# Side-chain changes in a nanobody modelled against archease

The site on this archease, from a Deltaproteobacteria bacterium, poses a mixed chemical problem. Acidic side chains, nonpolar patches and exposed backbone lie close together across strands, a helix end and loops. A binder must cover the nonpolar surface while supplying partners for the polar groups it buries.

Target sequence: MADHSFEEHVGEVRLLVRAGTLAELFAESGRALAELMTDAAGAPTGATEHVVVRARDREALLVEWINELVYRSETRKKVYTEFDVERVDDHELSVAAHGVDATDLRTAVKAATFHDLRIDEGPEGFRASVVLDV

Starting nanobody (VHH): QVKLQQSGGGLVQPGGSLRLSCAASESGILIPRAGWYRQAPGNQRELVATINFGGNAKYADSVKGRFTISRDNAKNTVYLQMNNLEPGDTAVYYCNLKIYLGGESASDYWGQGTQVTVSS

Folding the sequences together gives this model.
């Protein structure tokens, strides 16, 4: 199972994610980003987009993932709300992402940053902390 | 424990204006979504307006062009500017905020309600 929460962090927003698996961690981080971008709760109806991101480690992969979603939301005018993780390891993430149209989107999140970035793995699963530039 | 304090209602003539406020009591909170609802006697509570973290607003058709929702994140306060008020706007208005506090899961909070009465 996965969940997330947010903290105020010196004019920025800290995203906290907990998940049982690495796949769930990345999916939940995408859902958390969506919450800052929209209050829509319905199921997406648009075409599936297949997203592949690569990075040198899982922490960098999380930043690349969030930044890819921000980039796609801005350029395609969508907010991605549901995620089916196809593959994930420490260097690559492949996701089928589903979005809702967001033609009135204001930029709420500019980027994920490497500041205080962590992913901790333990016997209960994963915990991540990432600071978002908003 | 977070409490919401509403203010700004009252009695006004048709065509008049009122501004409602809804302030959260705690510091260090994040509000991803806020909204205003209203309930007239004998009716279901209905959505009036919502605003998300980025400032995007949505409105019920009955208030579009007359009402404006806004937020001040530094003050943890949400506003509803109501212009060109009509007798059909008479209701108790409630704010509803989704709030994250202290790294915990979010909860929804409701204000105590503010009476708005529009009559000549």
């Amino acid at each position: 199972m996965a969940d997330h929460s947010f903290e105020e962090h010196v004019g920025e927003v800290r995203l906290l994610v907990r998940a049982g698996t690495l796949a769930e961690l990345f999916a939940e981080s995408g859902r958390a980003l969506a919450e800052l971008m929209t209050d829509a709760a319905g199921a997406p109806t648009g075409a599936t987009e297949h997203v592949v991101v690569r990075a040198r480690d899982r922490e960098a992969l999380l930043v690349e993932w969030i930044n890819e979603l921000v980039y796609r939301s801005e350029t395609r005018k969508k907010v991605y709300t549901e995620f089916d993780v196809e593959r994930v390891d420490d260097h690559e993430l492949s996701v089928a992402a589903h979005g809702v149209d967001a033609t009135d989107l204001r930029t709420a999140v500019k980027a994920a940053t490497f500041h205080d970035l962590r992913i901790d793995e333990g016997p209960e699963g994963f915990r991540a902390s990432v600071v978002l530039d908003v | 424990q977070v409490k919401l304090q509403q203010s700004g209602g009252g009695l006004v003539q048709p065509g008049g204006s009122l501004r409602l406020s809804c302030a959260a009591s705690e510091s260090g909170i994040l509000i991803p979504r806020a909204g205003w609802y209203r309930q007239a006697p004998g009716n279901q509570r209905e959505l009036v307006a919502t605003i998300n973290f980025g400032g995007n607003a949505k409105y019920a058709d009955s208030v579009k062009g007359r009402f404006t929702i806004s937020r001040d994140n530094a003050k943890n306060t949400v506003y509803l500017q109501m212009n060109n008020l009509e007798p059909g706007d008479t209701a108790v208005y409630y704010c509803n905020l989704k709030i994250y506090l202290g790294g915990e899961s979010a909860s929804d909070y409701w204000g105590q309600g503010t009476q708005v009465t529009v009559s000549s």

Residues are numbered sequentially along each chain, without an antibody numbering scheme. All structures and effects on binding described here are computed, and none is measured.

In the starting design, CDR1 touches the target's Phe6, Val13, Glu35 and Asp39. CDR2 lies along target residues Leu36 to Asp39 and the loop around Arg106. CDR3 meets His4 to Phe6, and its Lys98 forms a salt bridge with target Glu35. Each mutant is made from, and compared with, the best design so far.

## L30Y/G55L/Y100D

L30Y/G55L/Y100D ranks far worse than the starting design and has no reliable pose. Originally, binder Leu30 rests against target Phe6 and Val13, Gly55 grazes target Arg106, and Tyr100 hydrogen-bonds to target His4 and Glu35. An aspartate at 100 could repel Glu35, and the larger residues at 30 and 55 could crowd the interface, but these effects cannot be separated. The starting design stays.

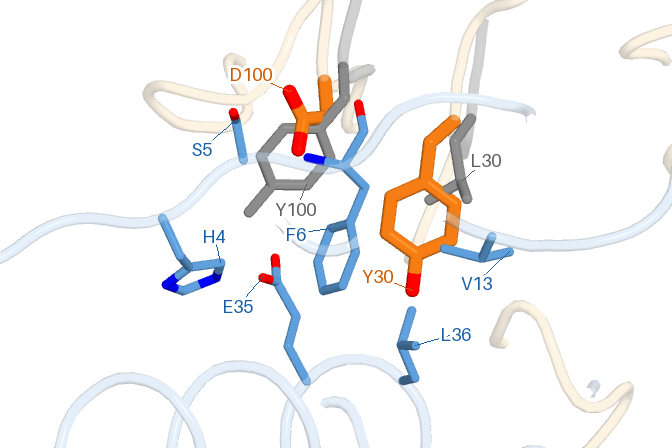
L30Y and Y100D are overlaid on the earlier pose near target Phe6, Val13 and Glu35, with old side chains gray, new ones orange and target residues blue. Here and below, any dashes link polar atoms that lie close in one sampled model; only those that persist from model to model count as bonds in the text.

## L30I/T50L

With L30I/T50L, predicted binding is stronger. Binder Ile30 keeps the leucine's contacts with target Phe6 and Val13 and also reaches Glu7 and Glu8. Leu50 trades the threonine's hydrogen bond to target Asp39 for packing against that residue, and binder Phe53 gains contact with target Val13. Broader packing may outweigh the lost bond, although neither change can be credited alone. Both carry forward.

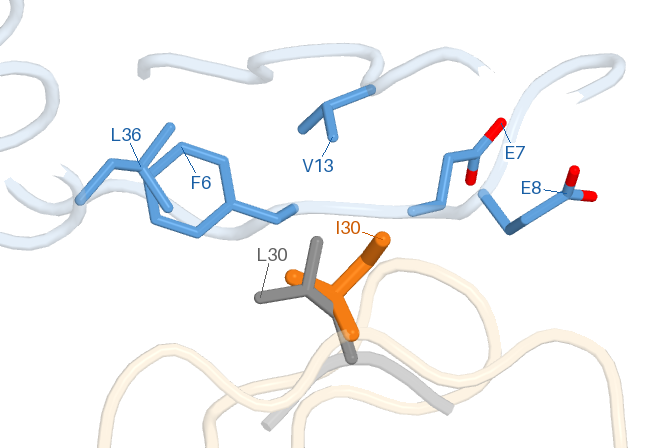
L30I is shown beside target Phe6, Glu7, Glu8 and Val13.

## G28R/R33H/N52T

Computed binding goes up with G28R/R33H/N52T. Binder Arg28 forms a salt bridge with target Glu8, which the glycine only brushed. Arg33 has no persistent contact by this stage, whereas His33 hydrogen-bonds to the backbone of target Glu35 and Thr38 and lies against Asp39.

Thr52 gives up the asparagine's bond to the target Met37 backbone and its Asp39 contact, fitting against Met37 and Thr38. Binder Asn56 switches a backbone partner from target Asp104 to Met37, and Gly54 gains a backbone-to-backbone bond with target Leu36. The gain may reflect better pairing with the helix end, the salt bridge, or both. All three changes are kept.

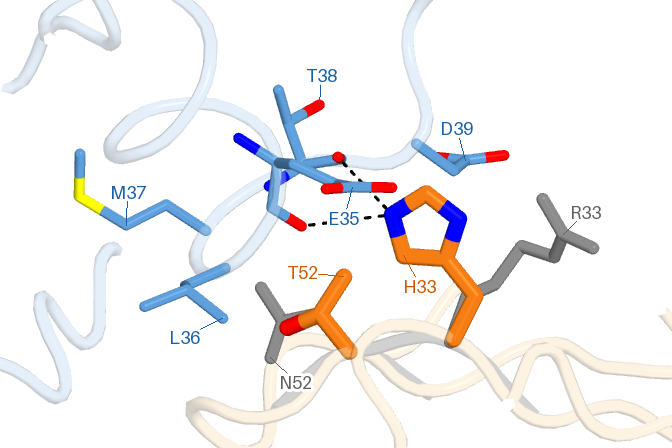
N52T and R33H are shown along target residues Glu35 to Asp39.

## L50T/T52N/F53W

The L50T/T52N/F53W mutant is predicted to bind much worse. Binder Thr50 and Asn52 recover their original hydrogen bonds to target Asp39 and the Met37 backbone. Trp53 keeps the phenylalanine's contacts with target Val13, Leu36 and Ala108 but loses Val134. The Gly54 bond to target Leu36 disappears, and Asn56 swaps target Met37 for Asp104 again. The restored bonds apparently do not compensate for the altered seating of CDR2, and the changes are dropped.

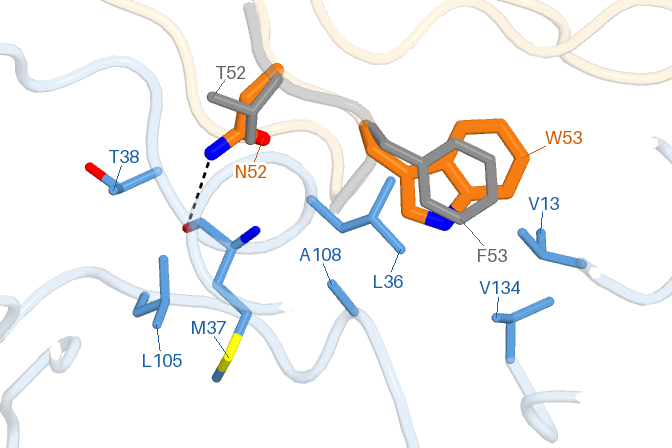
F53W and T52N are shown with target Val13, Leu36, Met37, Ala108 and Val134.

## R28Y/P32K/H33N

Predicted affinity falls sharply for R28Y/P32K/H33N, and the complex has no dependable arrangement. Tyrosine lacks the charge that pairs binder Arg28 with target Glu8. Lysine replaces the rigid Pro32 that sits against target Glu35, and asparagine may not reach the backbone groups that His33 bonds to. Any of these could contribute, and none is retained.

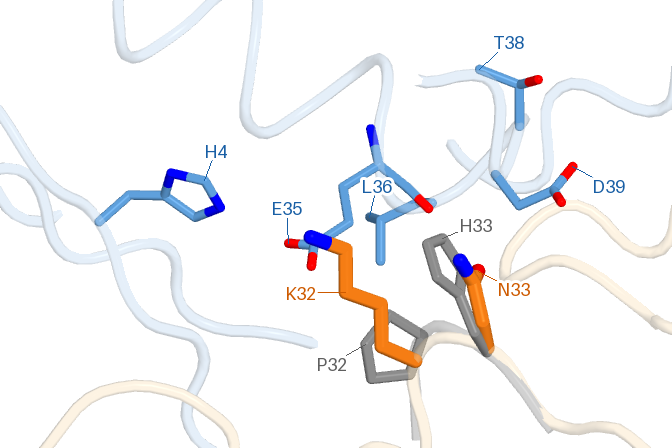
H33N and P32K are overlaid on the earlier pose near target Glu35, Thr38 and Asp39.

## G54A

G54A ranks better. Binder Ala54 preserves the glycine's backbone bond to target Leu36 and adds contact with Met37, Arg106, Thr107 and Ala108. Its neighbours also engage more closely: Thr52 now hydrogen-bonds to the backbone of target Leu36 and Met37, and Phe53 forms a backbone-to-backbone bond with Leu36. The added methyl group probably fills a small gap and steadies the loop. This mutant becomes the best design so far.

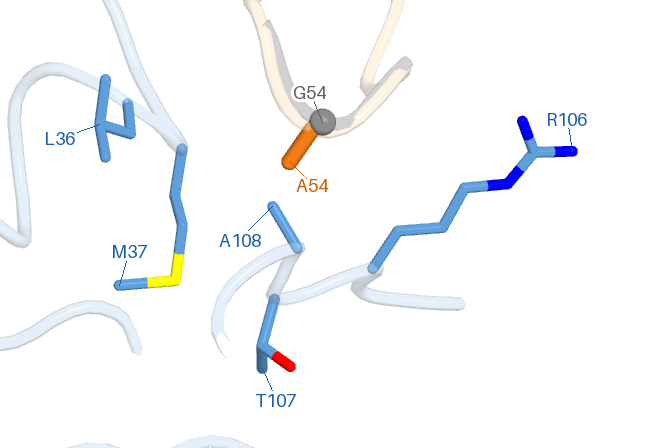
G54A is shown among target Leu36, Met37, Arg106, Thr107 and Ala108.

## N56V/E104D

For N56V/E104D, computed binding goes down steeply, with no trustworthy pose. Binder Asn56 hydrogen-bonds to the backbone of target Met37 and Arg106, which a valine side chain cannot do. The binder's Glu104 only skims target Ser5, so position 56 is the likelier cause, though the pair does not establish this. Both changes are discarded.

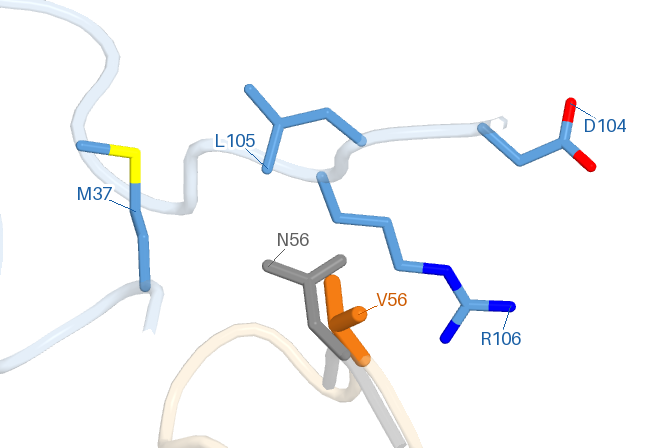
N56V is overlaid on the earlier pose near target Met37, Asp104 and Arg106.

## T52N

T52N alone makes predicted binding much weaker. Binder Asn52 still bonds to the target Met37 backbone and gains contact with Asp39, but it loses the threonine's bond to Leu36. Binder Phe53 and Ala54 also lose their backbone bonds to Leu36, and Phe53 leaves target Ala108. New bonds from binder Gly55 to target Arg106 and from Asn56 to target Asp104 do not make up the difference.

The compact, branched threonine appears to hold CDR2 in register with the helix end, which may also partly explain the L50T/T52N/F53W result. Thr52 stays.

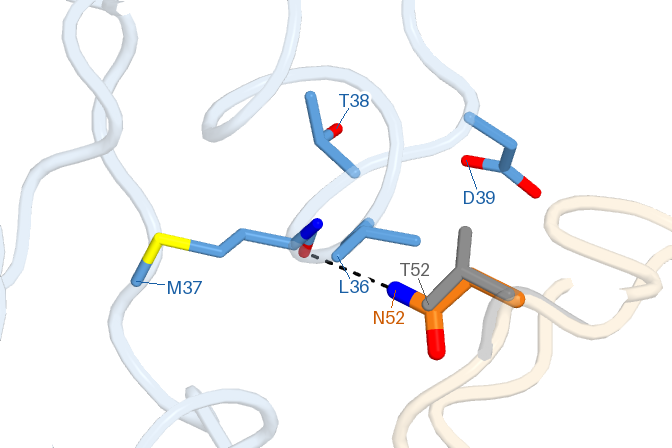
T52N is shown beside target Leu36, Met37, Thr38 and Asp39.

## N56R

The N56R mutant ranks worse. Binder Arg56 forms a salt bridge with target Asp104 and a hydrogen bond to Thr38, in place of the asparagine's bonds to the Met37 and Arg106 backbone. Binder Thr52 loses its bond to target Leu36, and Ala54 no longer touches Arg106 or Thr107. The new charge pair seems worth less than the close fit that a short amide allows, so Asn56 is kept.

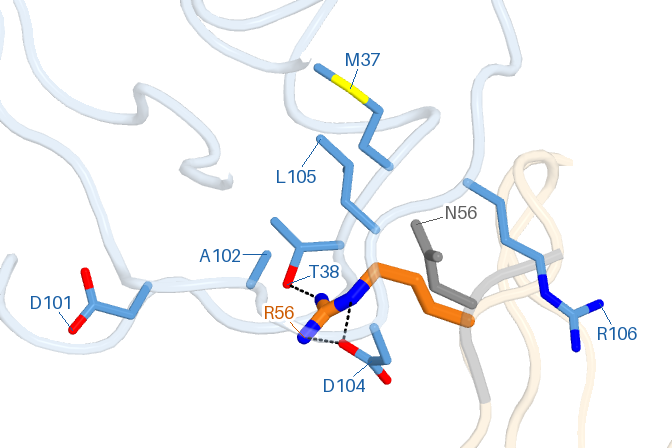
N56R is shown with target Met37, Thr38, Asp104 and Arg106.

## G103E

With G103E, predicted affinity falls a long way and the binder's placement becomes uncertain. Binder Gly103 hydrogen-bonds through its backbone to target Ser5. Glutamate has the backbone groups for that bond, so the existing contact does not itself explain the loss. A side chain may obstruct the approach or disfavor the loop's shape. The change is not adopted.

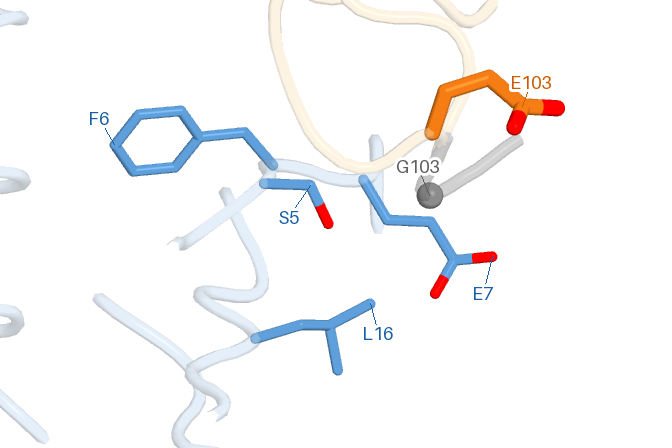
G103E is overlaid on the earlier pose near target Ser5, Phe6 and Glu7.

## Y100L

Y100L is predicted to bind far worse and yields no credible pose. Binder Tyr100 lies against target Ser5, Phe6 and Glu35 while hydrogen-bonding to His4 and Glu35. Leucine remains hydrophobic but has neither the flat ring nor the hydroxyl, which suggests that nonpolar bulk alone is insufficient here. Tyrosine is retained.

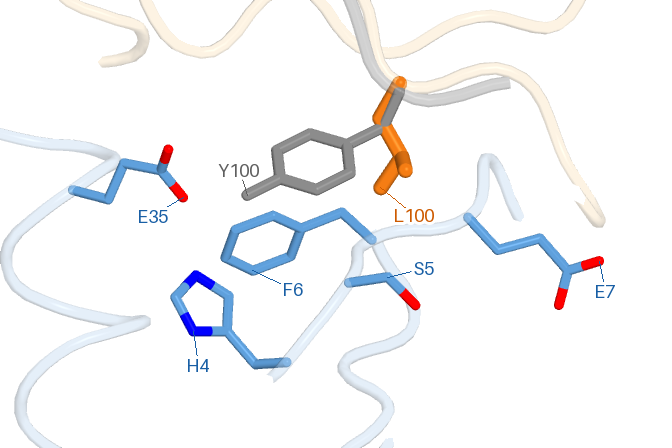
Y100L is overlaid on the earlier pose near target His4, Ser5, Phe6 and Glu35.

## N56S/Y100S

A large drop in computed binding follows N56S/Y100S, and the pose shifts. Binder Ser56 bonds to the backbone of target Asp104 instead of Met37 and Arg106. Ser100 touches target Phe6 and bonds to its backbone, but the tyrosine's links to His4 and Glu35 are gone. Binder His33, Leu50 and Thr52 also lose contacts, with target Thr38, Asp39 and Leu36 respectively. Serine is probably too short to reach the original partners, though each change's share is unknown. Neither carries forward.

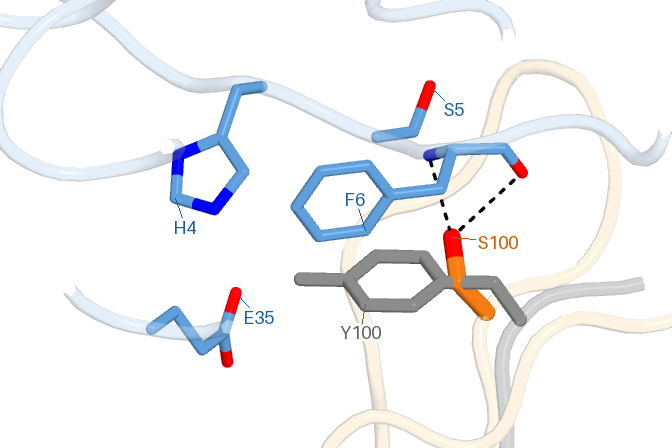
Y100S is shown beside target His4, Ser5, Phe6 and Glu35.

## P32Y/F53Q/G103R

P32Y/F53Q/G103R ranks much worse, leaving the docking unresolved. Polar glutamine replaces binder Phe53, which occupies a nonpolar patch of target Val13, Leu36, Ala108 and Val134. Large side chains also replace Pro32, next to target Glu35, and Gly103, next to target Ser5. Lost packing and crowding are both plausible, and the mutant is set aside.

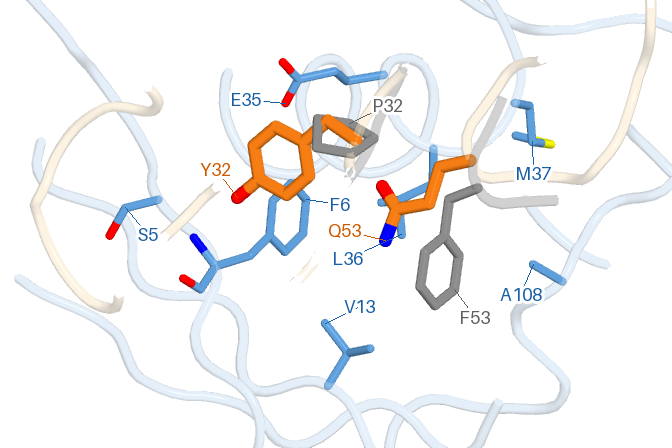
F53Q and P32Y are overlaid on the earlier pose near target Val13, Glu35, Leu36 and Ala108.

## G103L

Predicted binding is far weaker with G103L, and no convincing pose emerges to show whether the backbone bond to target Ser5 survives. Neutral leucine fares poorly just as acidic glutamate does, and as basic arginine does in a combined mutant. This points to a need for glycine's small size or backbone freedom, regardless of charge. Gly103 remains.

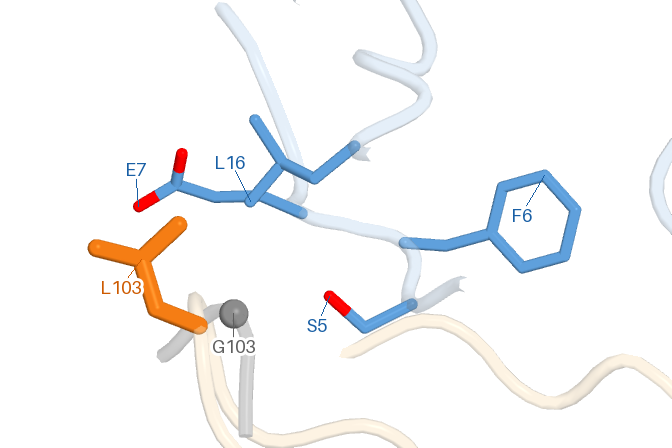
G103L is overlaid on the earlier pose near target Ser5, Phe6, Glu7 and Leu16.

## F53W/Y100L

Under F53W/Y100L, predicted affinity falls heavily and the binder has no well-defined position. The changes enlarge the binder ring beside target Val13 and Leu36 and remove the tyrosine that bonds to target His4 and Glu35. Y100L alone already produces such a loss, so this mutant says little about tryptophan at 53. The best design so far is unchanged.

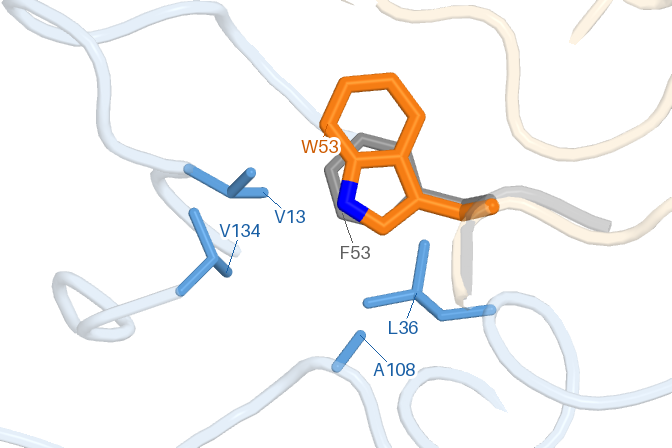
F53W is overlaid on the earlier pose near target Val13, Leu36, Ala108 and Val134.

## The final design

The overall best design carries G28R/L30I/R33H/T50L/N52T/G54A. It ranks far better than the start, and its interface is predicted with confidence.

Final sequence: QVKLQQSGGGLVQPGGSLRLSCAASESRIIIPHAGWYRQAPGNQRELVALITFAGNAKYADSVKGRFTISRDNAKNTVYLQMNNLEPGDTAVYYCNLKIYLGGESASDYWGQGTQVTVSS

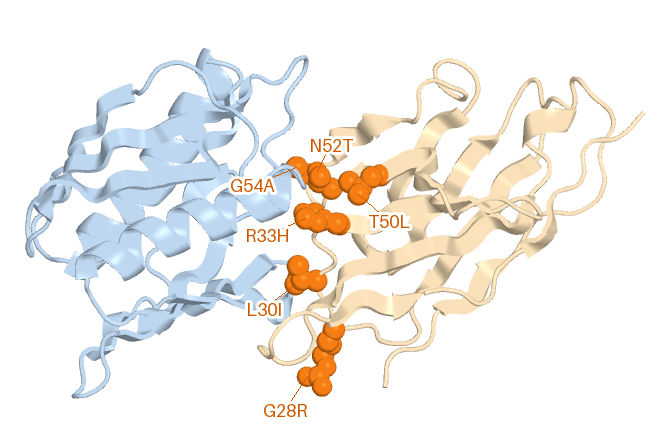
The whole final complex is shown with the target pale blue, the binder pale orange and the side chains that differ from the start as orange spheres.

## What the target wants from a binder

The predictions favor a CDR2 that pairs closely with the target backbone at Leu36 and Met37. This calls for compact threonine at binder position 52, alanine's methyl group at 54 and a short amide at 56. Phe53 covers the adjoining nonpolar patch, although its replacements are tested only in combination. In CDR3, the predictions favor tyrosine at 100, offering both a ring and a hydroxyl to the target surface around His4, Phe6 and Glu35, and glycine at 103 beside target Ser5.

Around this core, binder Ile30, Pro32 and Leu50 supply packing, His33 bonds to the helix-end backbone, and Lys58 and Lys98 pair with target Asp39 and Glu35 respectively. Their individual contributions are not isolated, and the Arg28 salt bridge is not among the final model's main contacts.

The predictions argue against asparagine at 52, arginine at 56, loss of the tyrosine at 100 and added bulk at 103. A new salt bridge or hydrogen bond appears to be a poor trade when it disturbs the backbone pairing at target Leu36.